A phenylalanine on one of the helices of the target, a PGG domain-containing protein from Brassica, marked the site studied here. In the starting model, side chains from the first and second helices of a 63-residue minibinder gathered around its ring.

Target sequence: MDPRLQQAAKSGSIDELYALIDENPYILENIDAVPFINTPLHVAAASVNIEFAMEMLNLKPSFARKLNTSGYSPLHLAVDKNHTDFVSWMLKYDHSLACLKGRNSSPSPHWMDQENDAKKRFQERVLFS

Starting binder: SPTDKEVLFQALGVITEVLQEGGSPEVFDAAREFIRELFEEEGASPEALDQAMKLINAVEASQ

Folding the sequences together gives this model.
């Protein structure tokens, strides 16, 4: 990823984001084409830049479901870093982002197993008992 | 700690299920109780439990 785009997401600079898009209109699409990448949305999640994240989702909704090289979606990266306000905001935006489907033939990420096990136990002991 | 991370993702799963069920105040209360029991069972830190409670409370407030 272009270091200037990474810095824009880290600082939350929407002006710099659009300056970079004006310079290279394919900058986000080129990132979208790469599997397992740390997107600008991941950087915004780690830096708790909600306004930048909202703008990024307007431009590239698909980034919400991309996994980085550590296997985290932007939401799960924010959980890992204890960014409660970012997680709450993202769940309000689309709570299905917590329940990403695994890719074909790939092992499930560790966080997916933990979520699914707890969800099943909650259903069985609380909702459906 | 690895245990704390695991139980935070478990709490996320519970919170997501509450949202999928259309979450009444009663279901949120049951989810908080379930999460407390889960964290005690797993031996998670008080800090991790506090984070999970902040998260479920913030999610409920945003409804």
């Amino acid at each position: 990823m272009d270091p200037r785009l990474q810095q824009a997401a880290k600082s939350g600079s929407i002006d710099e984001l659009y300056a970079l898009i004006d310079e290279n209109p394919y900058i986000l699409e080129n990132i979208d084409a790469v599997p397992f990448i740390n997107t600008p949305l991941h950087v915004a999640a780690a830096s708790v830049n909600i306004e930048f994240a909202m703008e990024m989702l307007n431009l590239k909704p698909s980034f919400a479901r991309k996994l980085n090289t550590s296997g985290y979606s932007p939401l799960h990266l924010a959980v890992d870093k204890n960014h409660t306000d970012f997680v709450s905001w993202m769940l309000k935006y689309d709570h299905s982002l917590a329940c990403l489907k695994g890719r074909n033939s790939s092992p499930s990420p560790h966080w997916m197993d933990q979520e699914n096990d707890a969800k099943k136990r909650f259903q069985e002991r609380v909702l459906f008992s | 700690s690895p245990t704390d991370k695991e139980v935070l993702f478990q709490a996320l799963g519970v919170i997501t299920e509450v949202l999928q069920e259309g979450g009444s105040p009663e279901v949120f209360d049951a989810a908080r109780e379930f999460i407390r029991e889960l964290f005690e069972e797993e031996g998670a830190s008080p800090e991790a439990l506090d984070q999970a409670m902040k998260l479920i409370n913030a999610v409920e407030a945003s409804q």

All structures were computed, and every verdict on binding is a prediction from interface scoring, with no experiment behind it. Each variant was made from, and compared with, the reference, meaning the best design up to that point. Residues numbered up to 63 below are the binder's, and those from 72 upward are the target's.

## Variant 1

Tyrosine in place of Ala31, with threonine in place of Leu55, was far inferior by the score. Ala31 had sat against the target's Phe122, and Leu55 against Thr84, Val87 and Ser88. The variant could not be placed reliably on the target, so crowding by tyrosine and lost hydrophobic contact at position 55 remained only possibilities.

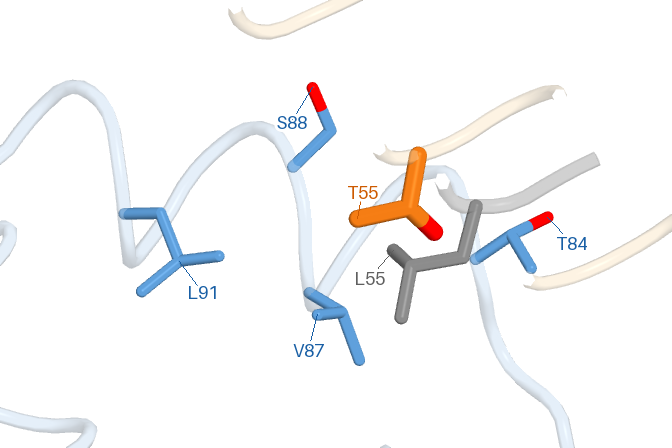
Threonine in place of Leu55 near Thr84, Val87, Ser88 and Leu91, with the old side chain gray, the new one orange and target residues blue. In every panel, a dashed line is a polar contact in that particular model; the description keeps to bonds found in a majority of the models.

## Variant 2

Proline in place of Ala31 was expected to hurt greatly. It still touched Phe122, but the binder's Phe9 lost Tyr72, and Leu12 lost Leu91 and Ala98. Proline cannot donate a helical backbone hydrogen bond, so it may have distorted the second helix and shifted the first.

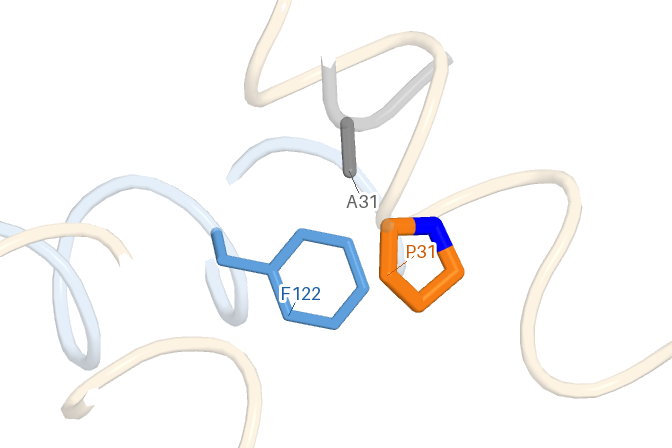
Proline in place of Ala31, beside the target's Phe122.

## Variant 3

Lysines in place of Glu6 and Leu19 left the score about level, and neither was kept. Lys6 gave up the glutamate's hydrogen bond to His110 but stayed against Gln114. Lys19 met His95 as leucine had, perhaps through the hydrocarbon stretch of its side chain.

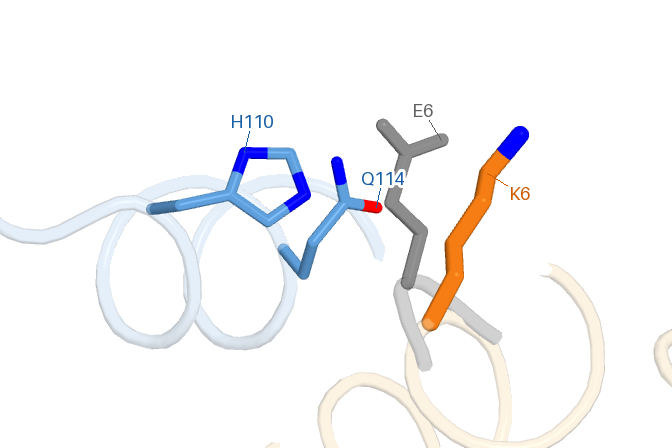
Lysine in place of Glu6, with the target's His110 and Gln114.

## Variant 4

With methionine in place of Phe34, the design was far inferior by the score. The ring had lain against Arg121, Phe122, Arg125 and Val126, and methionine reached all but Val126. That modest change suggested that shape mattered: a flat, rigid ring probably suited the neighboring aromatic and arginine side chains better than a flexible chain.

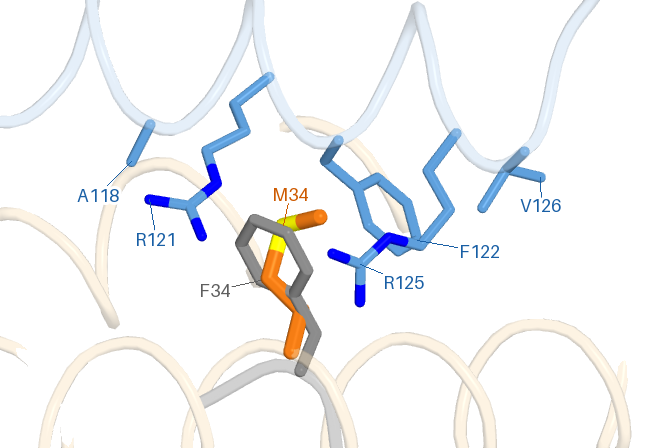
Methionine in place of Phe34, among the target's Arg121, Phe122, Arg125 and Val126.

## Variant 5

Phenylalanine in place of Leu12 and asparagine in place of Leu55 were together expected to hurt badly. Phe12 kept leucine's contacts with Leu91, Ala98 and Glu115 and added Leu75 and Val79. Asn55 left Thr84, Val87 and Ser88 for Leu91. A polar amide on that largely nonpolar surface may have been costly, though the larger ring could also have been responsible.

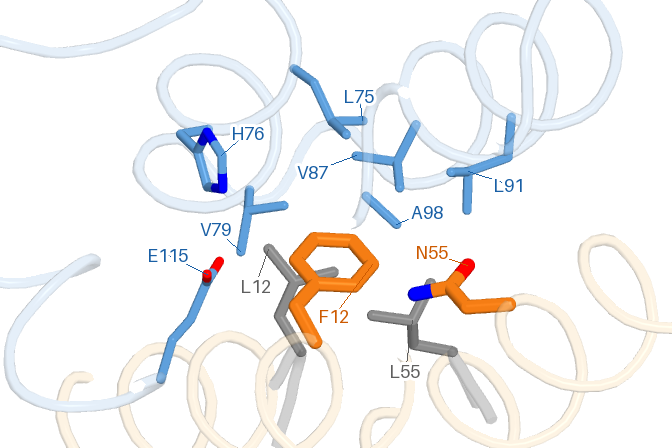
Phenylalanine in place of Leu12 and asparagine in place of Leu55, near Leu75, Val79, Val87 and Leu91.

## Variant 6

Asparagine in place of Lys5, combined with tryptophan in place of Gly13, proved far inferior by the score. Asn5 hydrogen-bonded to Asp80 but could not keep lysine's salt bridge. Where glycine had only grazed Glu115 and Lys119, tryptophan pressed against them and Cys99 and bonded to the Ala98 backbone. Its bulk may have displaced the helix, since Phe9 lost Tyr72.

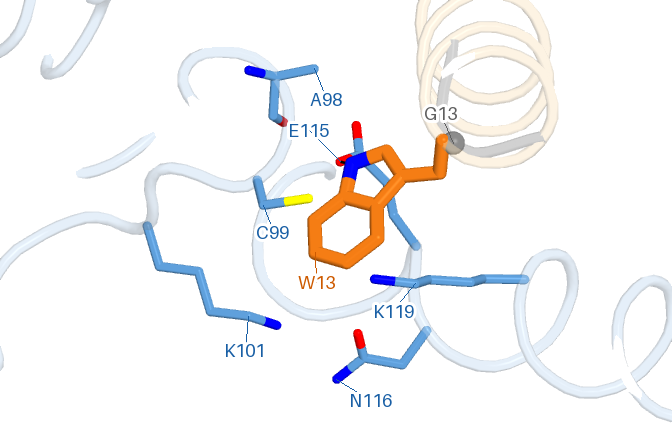
Tryptophan in place of Gly13, with the target's Ala98, Cys99, Glu115 and Lys119.

## Variant 7

Arginines in place of Gln51 and Lys54 were superior by the score, and this variant became the reference. Gln51 had touched Asn82 and hydrogen-bonded to Thr84. Arg51 instead bonded to Asn82 and the backbone of Val79 and Asp80, a good use of its hydrogen-bond donors. Position 54 only brushed Thr84 before and after, which made Arg51 the likelier contributor, although neither was tested alone.

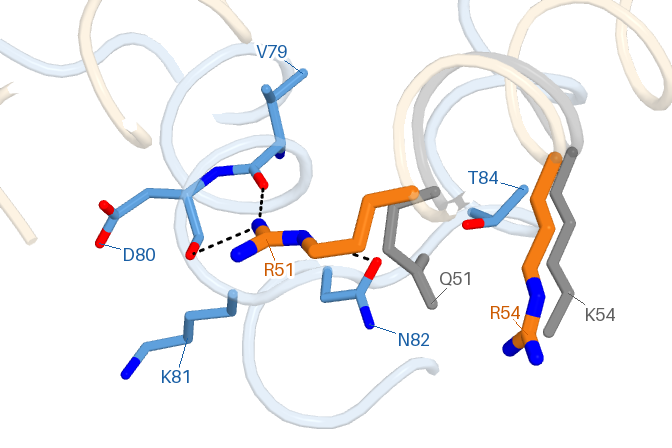
Arginines in place of Gln51 and Lys54, near Val79, Asp80, Asn82 and Thr84.

## Variant 8

A large loss was predicted for isoleucine in place of Phe9 with tryptophan in place of Phe34. Phe9 had nestled among Tyr72, His76, Val79 and Trp111, whereas isoleucine touched only Trp111 and Glu115. Trp34 kept the old contacts and added Ala118 and Val126. The emptied aromatic pocket seemed the likelier cause, without clearing tryptophan.

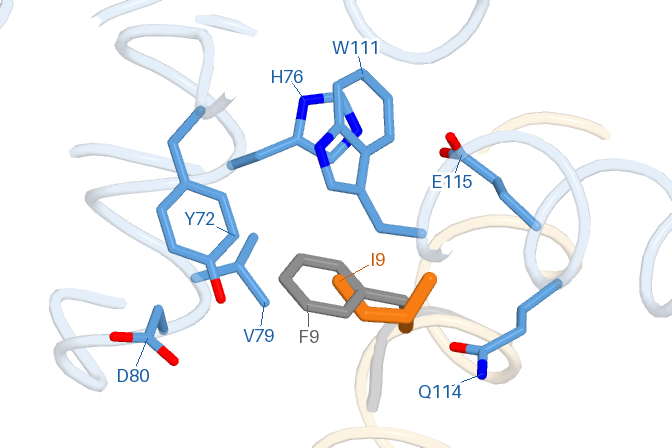
Isoleucine in place of Phe9, with the target's Tyr72, His76, Val79 and Trp111.

## Variant 9

Arginine in place of Phe9, on its own, was far inferior by the score. Of the pocket residues it retained only Trp111, and the binder's Gln10 lost its hydrogen bond to Gln114. A long, charged chain apparently could not fill the space as the ring had.

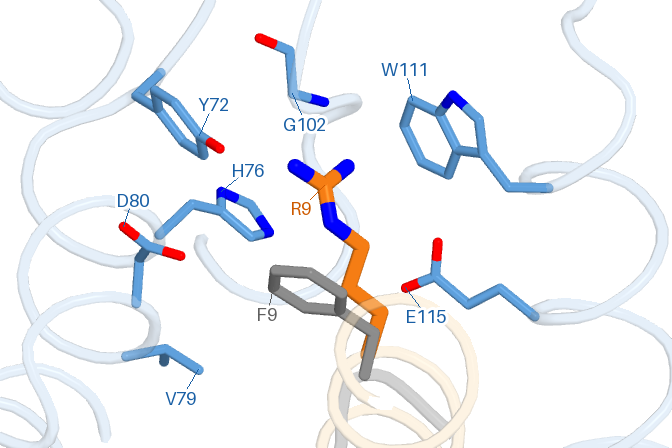
Arginine in place of Phe9, near the target's Tyr72, His76, Val79 and Trp111.

## Variant 10

Isoleucine in place of Leu19 was expected to help, and it was carried into the new reference. Both side chains rested on His95, so the differences lay elsewhere. Leu12 gained Leu75 and Gln20 gained His95, while other contacts, including Gln10's hydrogen bond to Gln114, disappeared. Branching nearer the backbone may have reseated the helix, but the contacts gave no clear explanation.

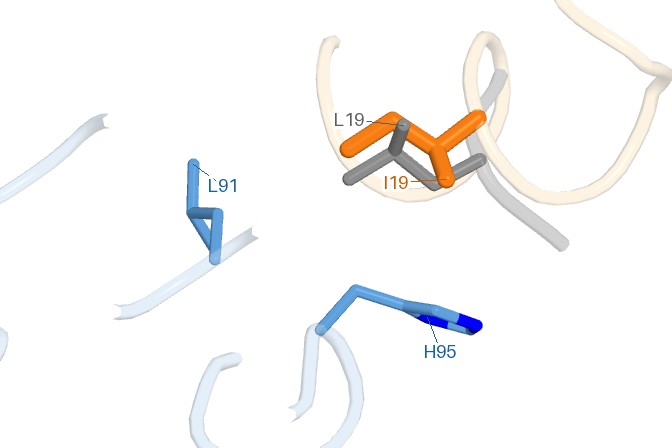
Isoleucine in place of Leu19, beside the target's Leu91 and His95.

## Variant 11

Serine in place of Phe9 and histidine in place of Arg51 gave a design far inferior by the score. No dependable model of the complex emerged. Presumably serine was too small for the pocket by Trp111 and histidine too short for the Val79 and Asp80 backbone, but their effects could not be separated.

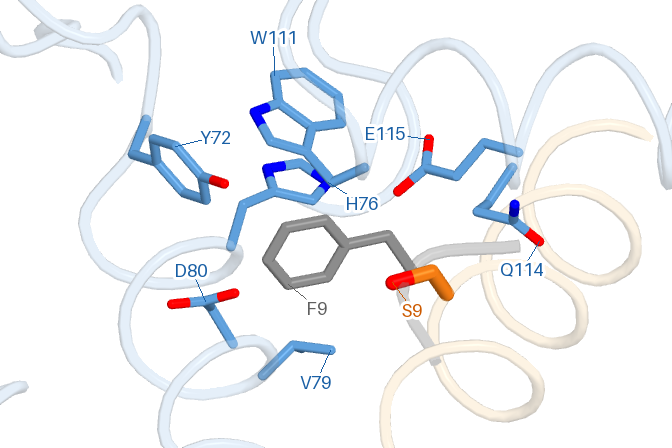
Serine in place of Phe9, with the target's Tyr72, His76, Val79 and Trp111.

## Variant 12

Aspartate in place of Gly13, paired with asparagine in place of Arg51, was expected to hurt severely. Asn51 still bonded to Asn82 but no longer to the Val79 and Asp80 backbone, consistent with a need for reach. Asp13 gained a hydrogen bond to Asn116, yet it also put a negative charge where glycine had skimmed Glu115.

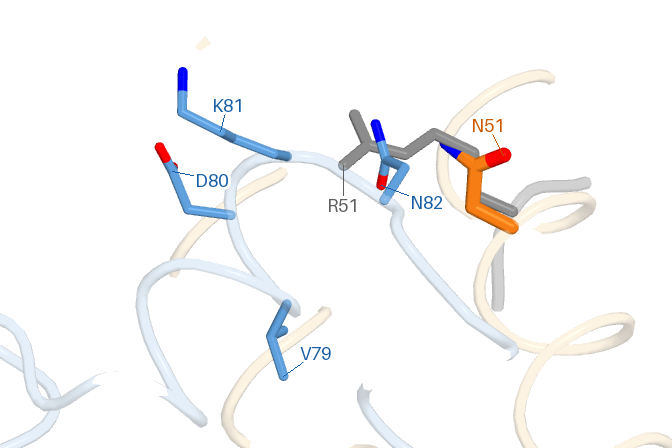
Asparagine in place of Arg51, near the target's Val79, Asp80, Lys81 and Asn82.

## Variant 13

By the score, alanine in place of Ile19 was far inferior. Side-chain contact with His95 gave way to a backbone hydrogen bond, and Leu12 lost Leu91 and Ala98. Since leucine, isoleucine and lysine had all leaned on His95, the position seemed to need more bulk than a methyl group.

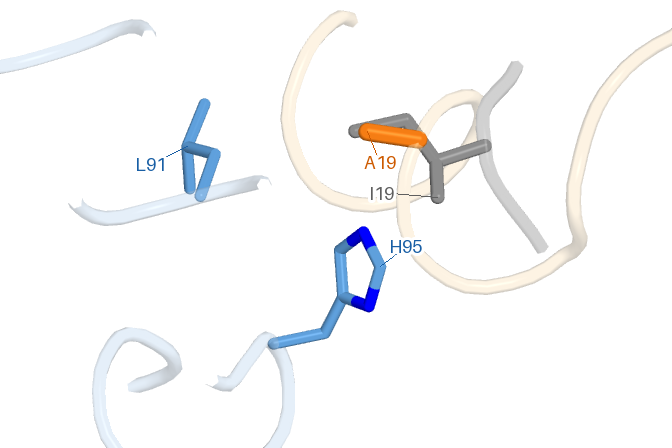
Alanine in place of Ile19, with the target's Leu91 and His95.

## Variant 14

Arginines in place of Lys5 and Glu6 were predicted to hurt greatly. Arg5 kept the salt bridge to Asp80 and Arg6 still touched Gln114, so the local contacts explained little. Farther along the helix, Leu12 lost Leu75 and Leu91, and Gln20 lost its hydrogen bond to Lys119.

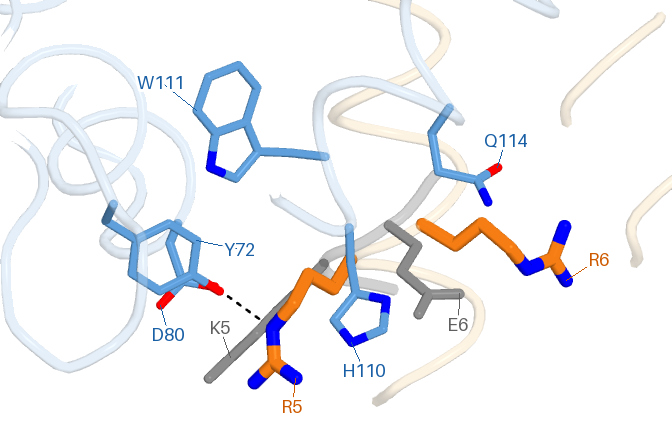
Arginines in place of Lys5 and Glu6, near Tyr72, Asp80, His110 and Gln114.

## Variant 15

Arginine in place of Lys5 alone scored about even with the reference and was not adopted. It preserved the Asp80 salt bridge and added a hydrogen bond to Tyr72. This pointed to Arg6, alone or alongside Arg5, as the previous variant's problem. Positive charge was probably not the whole reason, because Lys6 had been tolerated in variant 3.

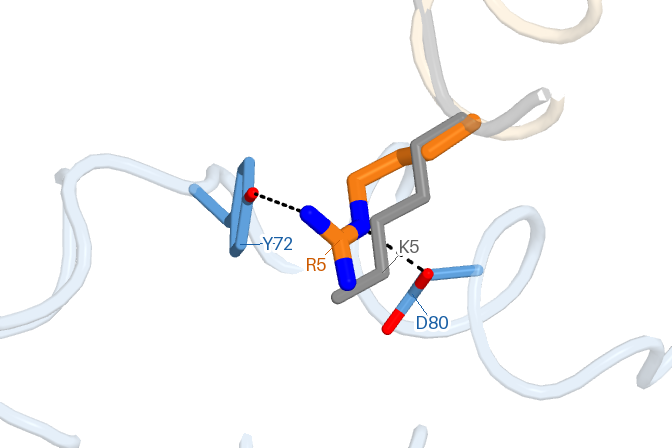
Arginine in place of Lys5, with the target's Tyr72 and Asp80.

## Variant 16

Serine in place of Glu17 with valine in place of Leu55 was inferior by the score. Ser17 still touched Lys119 and Phe122 and hydrogen-bonded to Gln123, while Val55 met Val87 as leucine had. Smaller side chains may have covered less surface, and serine lacked a charge to complement Lys119, but the contacts did not settle the cause.

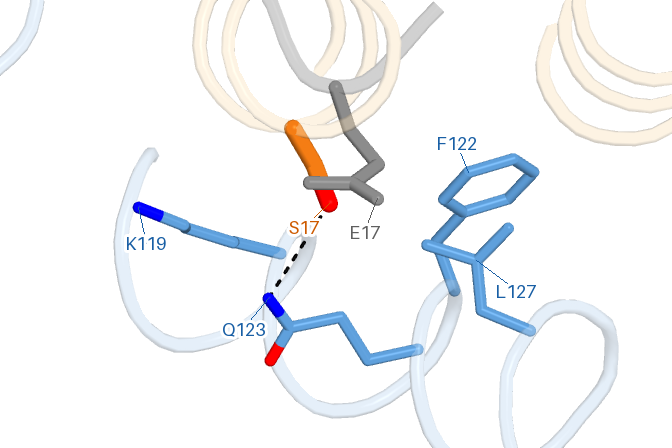
Serine in place of Glu17, near the target's Lys119, Phe122 and Gln123.

## Variant 17

Aspartate in place of Val27 and tyrosine in place of Phe34 were expected to hurt. Valine had lain against Phe122, which aspartate hardly reached, and the binder's Ala30 lost that ring too. Tyr34 kept Phe122 and Arg125 but lost Arg121. Either added polar group may have disturbed the nonpolar cluster around Phe122.

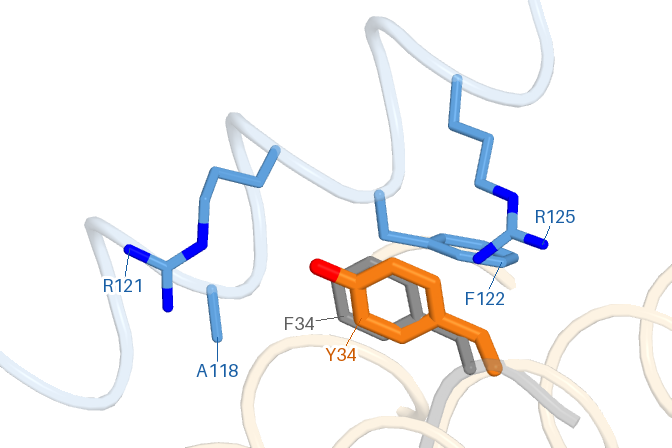
Tyrosine in place of Phe34, with the target's Ala118, Arg121, Phe122 and Arg125.

## Variant 18

Tyrosines in place of Val14 and Glu41 came out far inferior by the score, and the binder's position could not be modelled with confidence. Val14 had fitted against Ala118 and Phe122, where a large ring may have lacked room. Tyrosine also could not replace Glu41's salt bridge to Arg121.

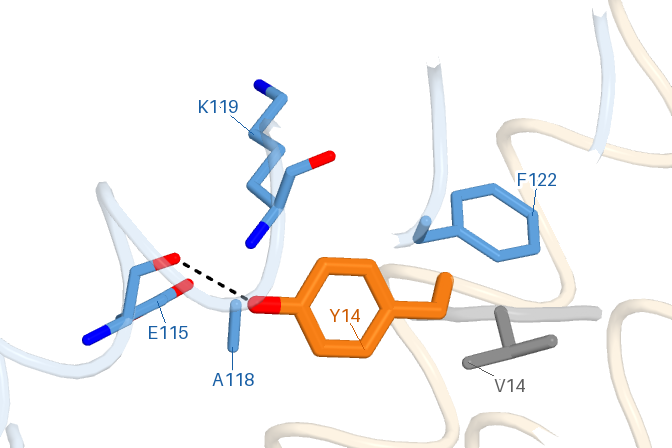
Tyrosine in place of Val14, near the target's Glu115, Ala118, Lys119 and Phe122.

## The resulting design

Variant 10 was the best overall, carrying Ile19, Arg51 and Arg54. It was far superior to the starting binder by the score, and its interface was predicted with confidence.

Final binder: SPTDKEVLFQALGVITEVIQEGGSPEVFDAAREFIRELFEEEGASPEALDRAMRLINAVEASQ

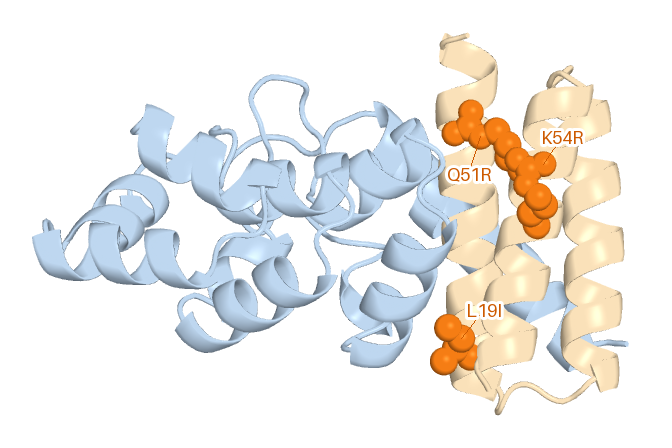
The whole final complex, with the target pale blue, the binder pale orange and side chains that differ from the start as orange spheres.

## What the predictions favored

The predictions favored phenylalanine at binder position 9, among the target's Tyr72, His76, Val79 and Trp111, and at position 34, against Arg121, Phe122 and Arg125. Compact nonpolar residues at 14, 18, 27, 30 and 31 completed the cover over Phe122. Leucines at 12 and 55 served the hydrophobic surface around Leu75, Val87 and Leu91, and isoleucine did best at 19, against His95.

Among polar contacts, the models favored a long donor, arginine, at 51 for Asn82 and the nearby backbone, and lysine or arginine at 5 for Asp80. Glutamates at 37 and 41 paired with Arg125 and Arg121.

The clearest things to avoid were proline at 31, alanine at 19, arginine at 9 and methionine at 34. Paired replacements gave less certain warnings against arginine at 6, bulk at 13, 14 or 31, charge at 13 or 27, and shorter side chains at 17, 51 or 55.